Scientist: How does a small protein grip a site that mixes a hydrophobic strand, backbone groups needing hydrogen bonds, and charged loops? The target is an archaeal FAD-binding FR-type domain-containing protein: MTENTIRTVKIQNIVAECLGVKTFTFNNINAKTPKPGQFVMIWVPGVDEVPMSLSDFDDKGNWAITVKNVGECTKALHDLKVGAYIGVRGPLGNHFKLPADKSKKIILIGGRLGTAAIKFLATKLNNTNIKFHLIYGLVYEKDAIFVKDFLKFDLNNSDINLCIDFDDENVEDSTIEKYYKSKFNERPHNT

The starting design is a 64-residue minibinder: EIYIFINTDEDENEYQFVIEGDKIIEAYYTLPPYAIMDEEEAEELEEKMKELAKKISFRLKELD

The two are predicted to dock like this:
């Protein structure tokens, strides 16, 4: 019942992640609790609806989607402001299931914007103190998003690596801390 | 002994994979336009994802 119900929700926050990519946050506390790997159908009033993977969920019932501006509906969504209303149906689809055997080494691989759903999983693992190694693959450095979010993780427990141009054998890798220092503060010690 | 979760996108479509060792145990495709993918296309994508996982896993061992 609740999964197939369209709910009108108010956009509470918008973060410009990079050129043409925004994260939208809305409260959907009355819906079924989403799990990492699930998606929603977003209805943009007067335009159309699009499927969007969930990029975050918190214990206050706030849901997040991360949207690339690629077509008419996503453009219309990008033109909305905080306080605007959208329709949401979901959570929908399958979800990531952790192995029952806790001795398994967990590796997360997020490619391009598909990393949004991996970020949701990684956040849940981090918040429950489950170790993982995350590989965040990009084609272009300018498209790197979530860096500050990843820096908030317990990086002594889990590792997060950024891989630029990861479709090619000339992959440039660094830990997320080393990447951040090289771009925003100072050169890393051991580069 | 490795359990890998992959999520990536191409052309507004999103693909999800779960790999145990070197075997894909789950593969999911998000809604349209690729909700119905022919068998040959799915096999090619799955092989591509296994190769990607191998390349990245090898790269991670070099960093350790």
């Amino acid at each position: 019942m609740t999964e197939n119900t369209i709910r009108t929700v108010k956009i509470q926050n918008i973060v410009a992640e990079c050129l043409g990519v925004k994260t939208f946050t809305f409260n959907n506390i009355n819906a079924k609790t989403p799990k990492p790997g699930q998606f929603v159908m977003i209805w943009v009033p007067g335009v159309d609806e699009v499927p969007m993977s969930l990029s975050d969920f918190d214990d206050k019932g706030n849901w997040a989607i991360t949207v690339k501006n690629v077509g008419e509906c996503t453009k219309a969504l990008h033109d909305l402001k905080v306080g605007a209303y959208i329709g949401v149906r979901g959570p929908l689809g399958n979800h990531f299931k952790l192995p029952a055997d806790k001795s398994k080494k967990i590796i997360l691989i997020g490619g391009r914007l598909g990393t949004a759903a991996i970020k949701f999983l990684a956040t849940k693992l981090n918040n429950t103190n489950i170790k993982f190694h995350l590989i965040y693959g990009l084609v272009y450095e300018k498209d790197a998003i979530f860096v500050k979010d990843f820096l908030k993780f317990d990086l002594n427990n889990s590792d997060i690596n950024l891989c630029i141009d990861f479709d090619d054998e000339n992959v440039e890798d660094s830990t997320i801390e080393k990447y951040y220092k090289s771009k925003f503060n100072e050169r890393p010690h051991n580069t | 002994e490795i359990y890998i979760f992959i999520n990536t996108d191409e052309d507004e479509n999103e693909y999800q994979f779960v790999i145990e060792g070197d075997k894909i145990i789950e593969a999911y495709y998000t809604l349209p336009p690729y909700a119905i993918m022919d068998e040959e296309e799915a096999e090619e994508l799955e092989e591509k994802m296994k190769e990607l996982a191998k390349k990245i896993s090898f790269r991670l061992k070099e960093l350790d």

Colleague: Every structure and binding effect here is computed rather than measured. Each variant is compared with the working design, the best so far, and only improvements carry forward.

Scientist: Before I order p.Thr8Leu/p.Lys48Arg/p.Leu63Asn, does it hurt binding?

Colleague: No, it is predicted to help, and becomes the working design. Binder Arg48 forms a salt bridge with target Asp168, where lysine has no stable partner. Leu8 gives up threonine's hydrogen bond to target Gly111, and Asn63 loses leucine's contact with target Asp173. The bridge may outweigh those losses, but no replacement is isolated.

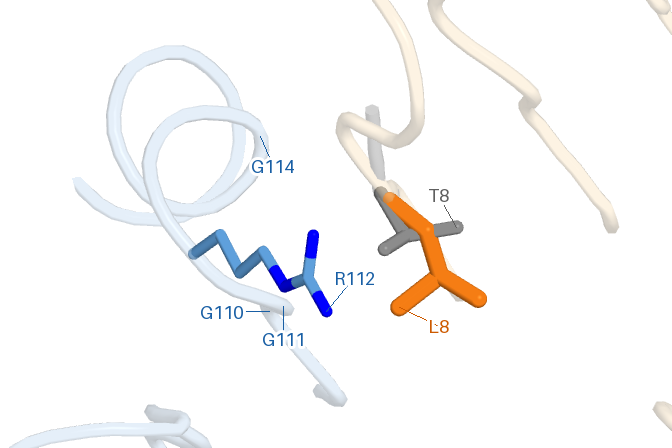
Binder p.Thr8Leu, old side chain gray and new orange, with target Gly110, Gly111, Arg112 and Gly114 in blue. Throughout, dashed lines are the polar contacts of just the one model drawn; the text goes by what most predictions agree on, which may be fewer bonds.

Scientist: Does p.Ile2Val/p.Leu8Phe retain less affinity?

Colleague: No, predicted affinity is about the same, so the working design stays. Binder Val2 still meets target Ile107, and Phe8 rests against target Gly111. Binder Asp9 switches hydrogen-bond partners and Arg48 loses its bridge, so gains and losses may cancel.

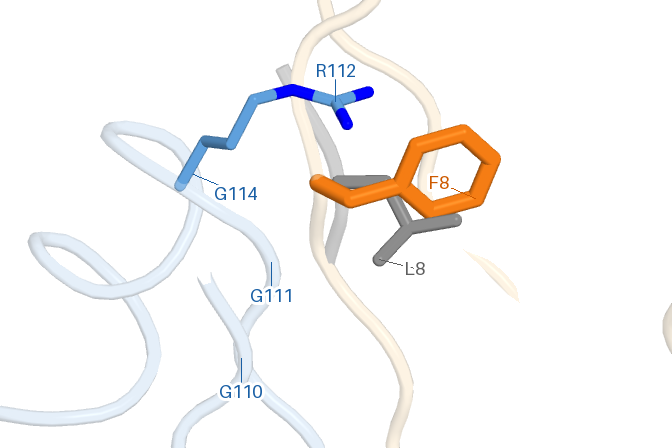
Binder p.Leu8Phe beside target Gly110, Gly111, Arg112 and Gly114.

Scientist: Does p.Ile6Val/p.Asn7Glu/p.Asp9Leu improve complementarity?

Colleague: No, modelled binding worsens greatly. Binder Asn7's hydrogen bonds to target Ile109, Gly111 and Gly114 disappear, Leu9 loses aspartate's contacts, and Val6 only grazes target Ile109. Unlike asparagine's amide, a carboxylate cannot donate a hydrogen bond, which may contribute.

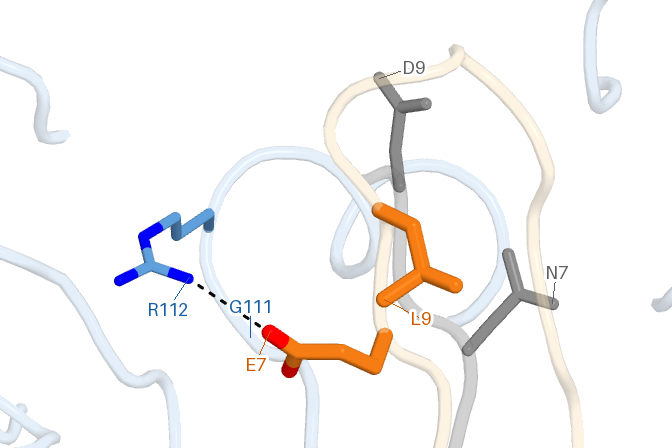
Binder p.Asn7Glu/p.Asp9Leu near target Gly111 and Arg112, with the old binder overlaid on the new pose.

Scientist: Does p.Glu1Tyr/p.Glu12Trp make a weaker binder?

Colleague: Yes, far weaker in prediction. Binder Glu1 pairs with target Lys105 through the backbone, while Glu12 skims target Val70. With aromatics replacing both acids, the binder cannot be placed reliably, and those modest contacts do not explain why.

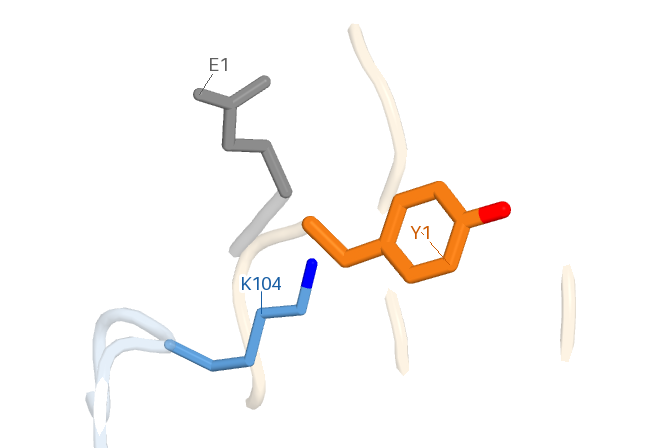
Binder p.Glu1Tyr beside target Lys104.

Scientist: Does p.Tyr3Trp/p.Tyr34Glu/p.Arg48Lys make it stickier?

Colleague: No, it is expected to be less sticky. Binder Trp3 preserves the strand pairing, and position 34 has no lasting contact either way. Lys48 loses the bridge to target Asp168, plausibly because lysine lacks arginine's reach and broad hydrogen-bonding group.

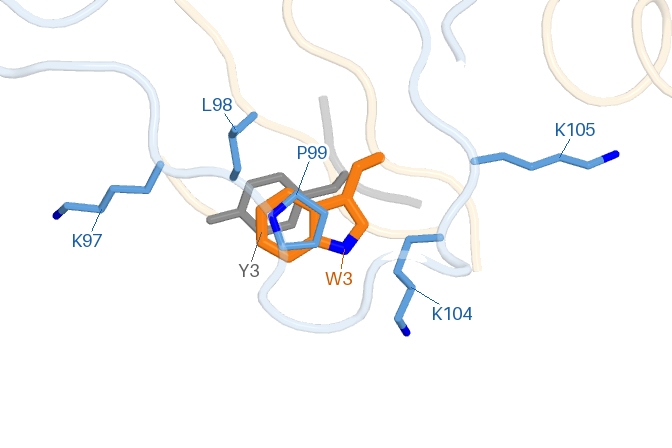
Binder p.Tyr3Trp near target Pro99, Lys104 and Lys105.

Scientist: How does p.Ile6Val/p.Leu31Ala/p.Arg48Lys rank against the working design?

Colleague: Far below it in predicted binding. Binder Val6 keeps touching target Ile109, but Ala31 loses most of leucine's hydrophobic contact with target Phe39 and Pro51. Lys48 again forfeits the bridge. Either loss could matter.

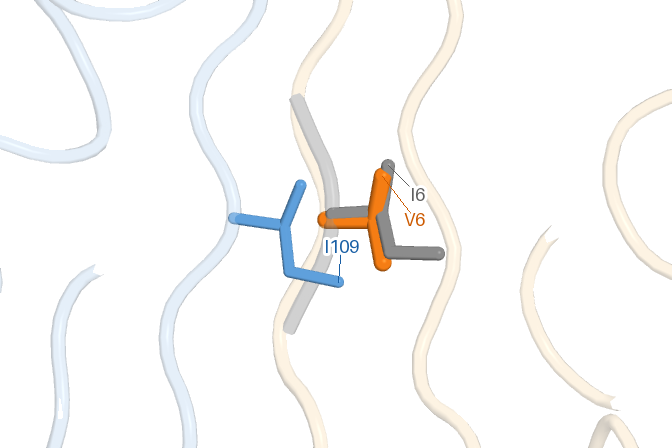
Binder p.Ile6Val beside target Ile109.

Scientist: Would p.Ile4Val hurt binding?

Colleague: Yes, computed binding suffers. Binder Val4, in the first strand, still lies against target Ile107 and Ile109. With one carbon fewer it may fill that space less well in this sequence, and binder Lys55 also loses its hydrogen bond to target Asp168.

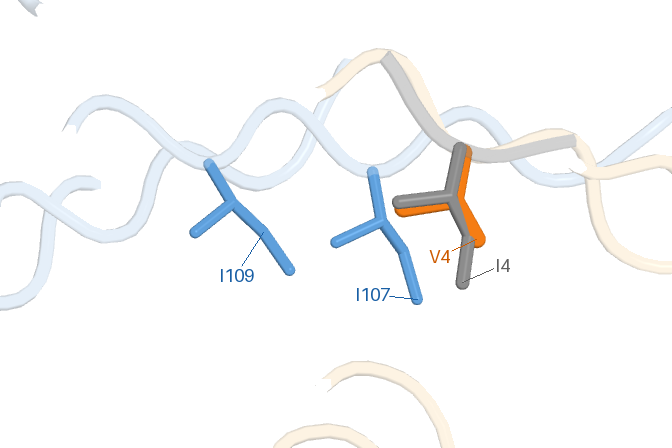
Binder p.Ile4Val with target Ile107 and Ile109.

Scientist: Does p.Leu60Val retain less affinity?

Colleague: No, modelled affinity is about level, and leucine stays. From the binder's helix, Val60 keeps contact with target Ile107 and His133 and adds Lys105, suggesting this patch tolerates a smaller hydrophobic residue.

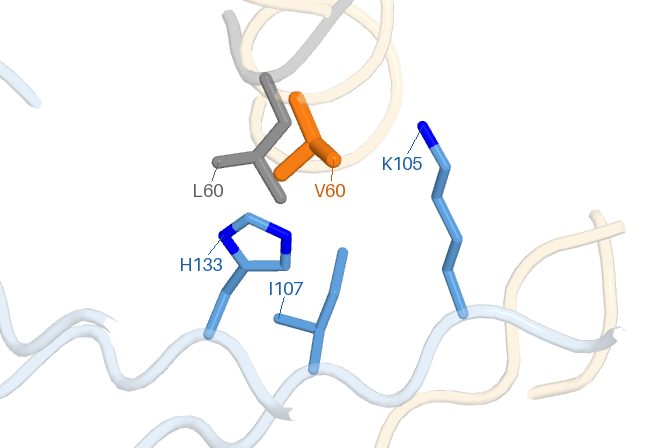
Binder p.Leu60Val with target Lys105, Ile107 and His133.

Scientist: Does p.Leu52Gln/p.Arg59Gly improve the fit?

Colleague: No, predicted binding falls sharply, leaving no trustworthy arrangement. Binder Leu52 ordinarily covers target Ile109 and Phe166, and Arg59 leans on target Val171. Glutamine brings polarity to a greasy patch and glycine can loosen a helix, so both are suspect.

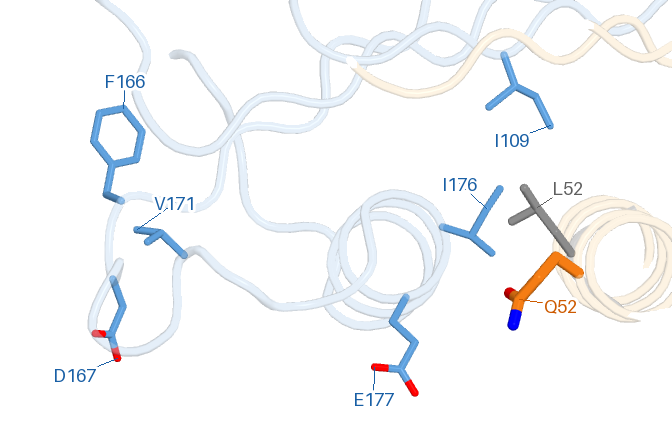
Binder p.Leu52Gln near target Ile109, Phe166 and Val171.

Scientist: Does p.Tyr3Leu/p.Asn7Leu/p.Leu8Thr weaken binding?

Colleague: Yes, severely in the prediction, and the binder's placement becomes uncertain. Thr8 restores a starting residue. The other replacements remove the ring against target Pro99 and the amide bonded to target Gly114, perhaps unsettling both ends of the binder's strand.

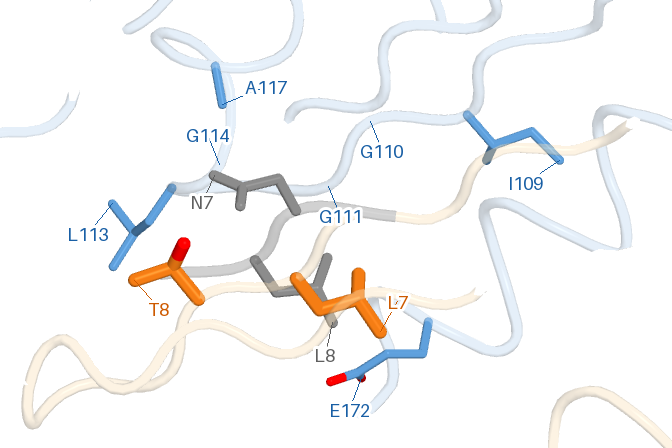
Binder p.Asn7Leu/p.Leu8Thr near target Ile109, Gly111 and Gly114.

Scientist: Is p.Glu1Lys/p.Leu31Ala stickier?

Colleague: No, it is modelled as much less sticky. Binder Lys1 keeps the backbone bond to target Lys105, but its charge may be unwelcome near target lysines. Ala31 loses contact with target Phe39 and Pro51, and binder Arg48's bridge also goes.

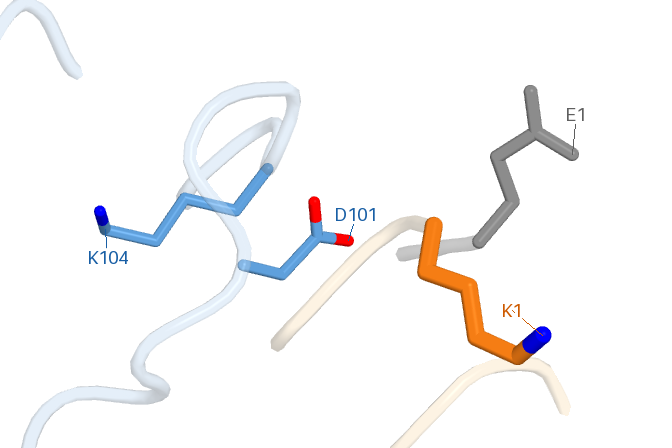
Binder p.Glu1Lys near target Asp101 and Lys104.

Scientist: Where does p.Phe5Trp/p.Arg59Ile rank?

Colleague: Far below the working design in computed binding, with no dependable pose. Binder Phe5 nestles among target Phe96, Ile106, Leu108 and Leu121, where tryptophan may be too bulky. Replacing binder Arg59, which touches target Val171, could also contribute.

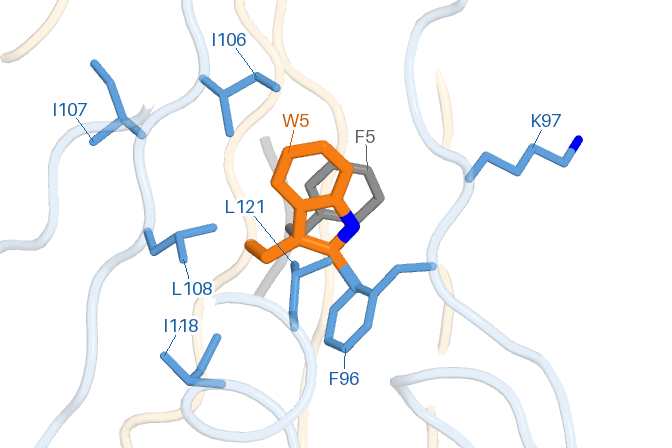
Binder p.Phe5Trp among target Phe96, Ile106, Leu108 and Leu121.

Scientist: Before I order p.Ile2Thr/p.Ile4Val, does it hurt?

Colleague: No, predicted binding improves, making this the working design. Binder Thr2 keeps contact with target Ile107 and adds Lys105, while Val4 still meets target Ile107 and Ile109. Since Val4 alone is unfavorable, Thr2 appears to help in its company, perhaps because a small, partly polar residue suits the lysine's surroundings.

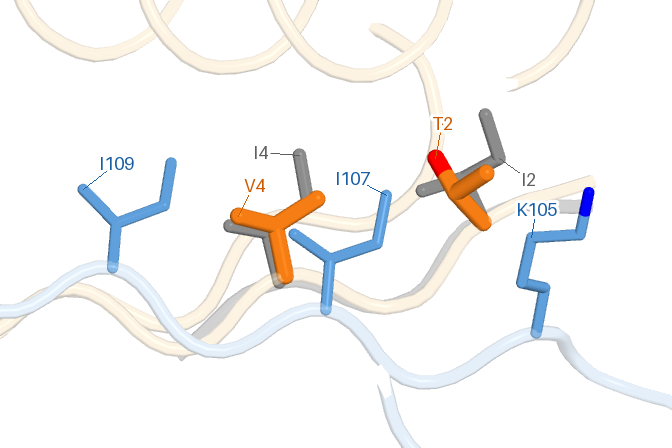
Binder p.Ile2Thr/p.Ile4Val with target Lys105, Ile107 and Ile109.

Scientist: Does p.Arg48Trp retain less affinity?

Colleague: Yes, far less by prediction. Binder Arg48 now lies against target Glu169, whereas tryptophan finds no stable partner, and binder Leu52 loses target Ile109 and Phe166. A flexible cation probably helps seat the helix against this acidic loop.

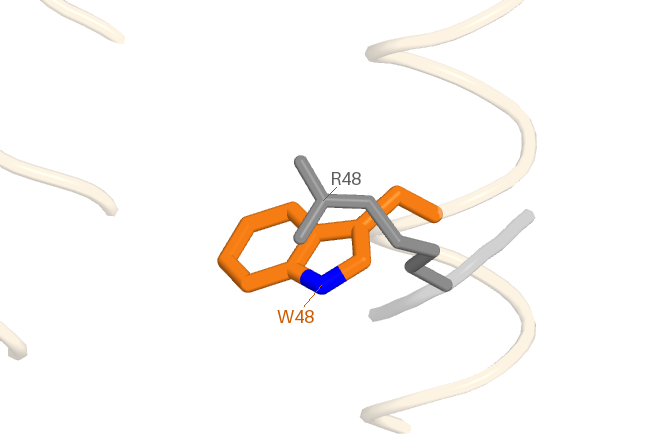
Binder p.Arg48Trp, with the old binder overlaid on the new pose and no target residue near enough to draw.

Scientist: Does p.Tyr3Met/p.Phe5Val/p.Ile6Leu improve complementarity?

Colleague: No, expected binding is far worse, and no reliable complex emerges. The original side chains meet target Pro99, the Phe96 pocket and Ile109, respectively. Valine may underfill that pocket, though the three effects cannot be separated.

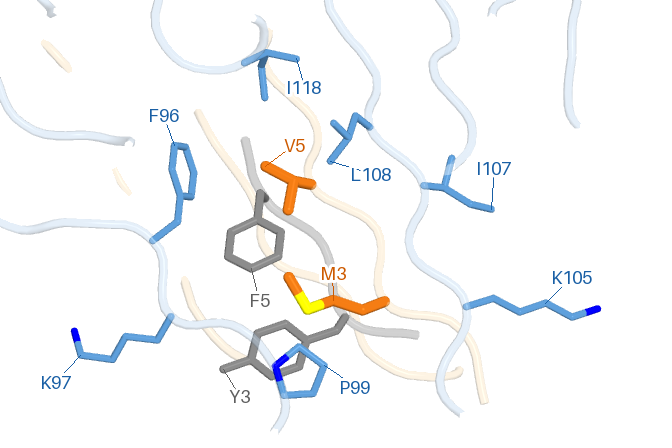
Binder p.Tyr3Met/p.Phe5Val near target Phe96, Pro99 and Leu108.

Scientist: Does p.Ser57Ala make a weaker binder?

Colleague: No, a stronger one in prediction, and it becomes the working design. Both residues merely brush target Ile107, so direct contact explains little. Alanine may stabilize the binder's helix. Elsewhere, binder Glu1 trades its backbone bond for a salt bridge with target Lys104.

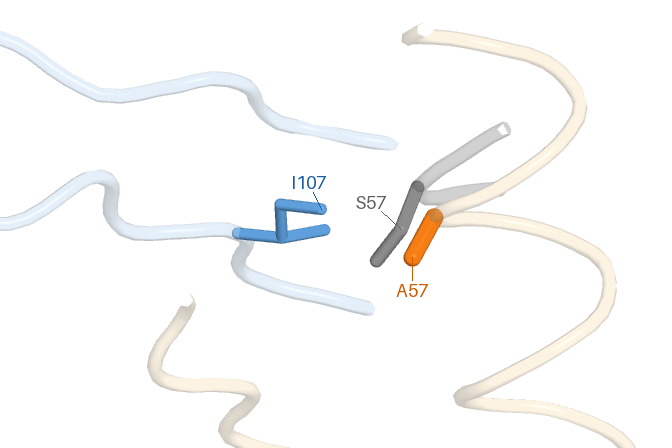
Binder p.Ser57Ala near target Ile107.

Scientist: Does p.Gln16Glu make it stickier?

Colleague: No, less sticky as modelled. In the binder's second strand, Glu16 keeps the hydrogen bond to target Lys97's backbone but now rests against target Phe96. A charge beside that ring may be costly, and binder Glu14 loses contact with target Gly37.

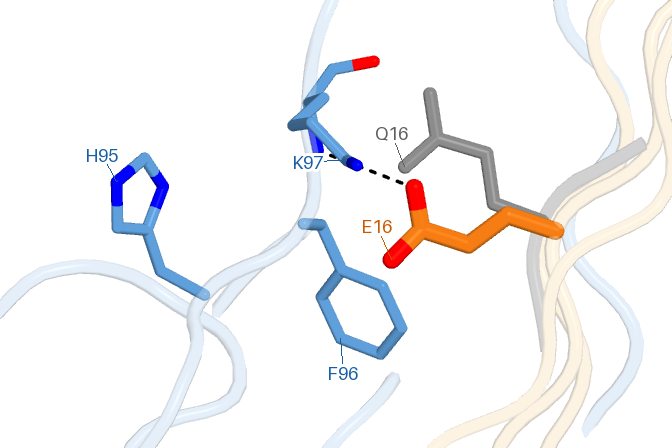
Binder p.Gln16Glu with target His95, Phe96 and Lys97.

Scientist: How does p.Asp9Gly/p.Arg59Ile rank?

Colleague: Far below the working design in predicted binding. Binder Gly9 loses aspartate's salt bridge with target Arg112. Ile59 touches target Glu177 and Tyr180, but its hydrocarbon cannot replace arginine's hydrogen bonds to the target backbone at Val171 and Ser174. Both polar losses may count.

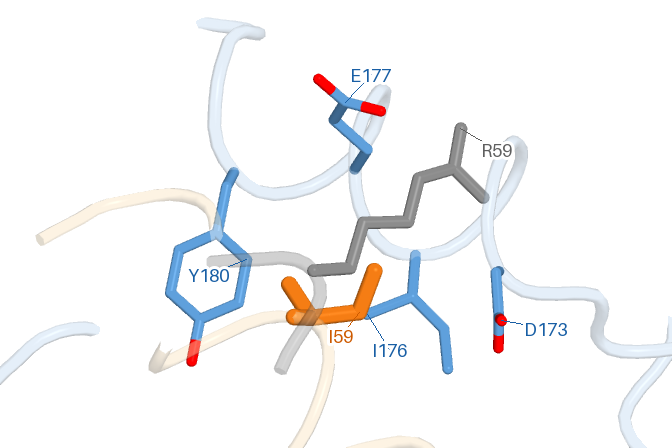
Binder p.Arg59Ile near target Ile176, Glu177 and Tyr180, with the old binder overlaid on the new pose.

Scientist: Which design is best overall?

Colleague: The one carrying p.Ile2Thr/p.Ile4Val/p.Thr8Leu/p.Lys48Arg/p.Ser57Ala/p.Leu63Asn. It has a confidently modelled interface and is predicted to bind far better than the start: ETYVFINLDEDENEYQFVIEGDKIIEAYYTLPPYAIMDEEEAEELEERMKELAKKIAFRLKEND

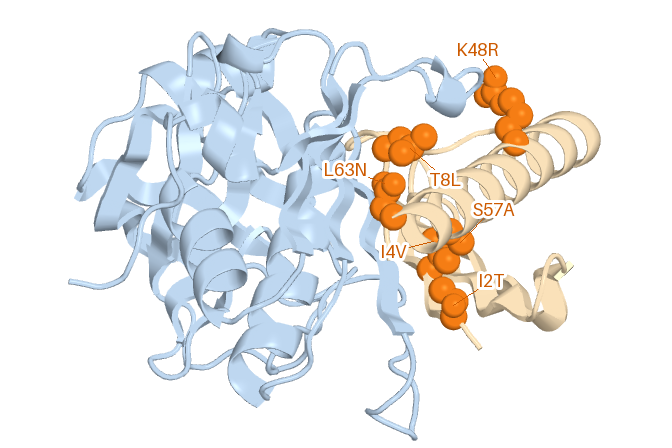
The final complex, with target pale blue, binder pale orange and side chains differing from the start as orange spheres.

Scientist: What does this target want from a binder?

Colleague: The predictions favor a strand whose backbone pairs with target Lys105, Ile107 and Ile109. Along it, binder Tyr3 supplies a ring, Phe5 fills the hydrophobic pocket, Ile6 adds nonpolar contact and Asn7 offers a small amide, with Thr2 and Val4 taken together. Nearby, they favor Asp9 facing target Arg112, and a neutral Gln16.

On the binder's helix, they favor Arg48 beside the acidic loop, Arg59 bonding to target backbone, Ala57, and hydrophobic residues at 52, 56 and 60, where 60 accepts leucine or valine. Single replacements argue against Trp48, Glu16, and Val4 without Thr2. Combined variants suggest, less certainly, avoiding a resized Phe5, a shortened Leu31, a polar residue at 52, or the loss of Asn7, Asp9 or Arg59.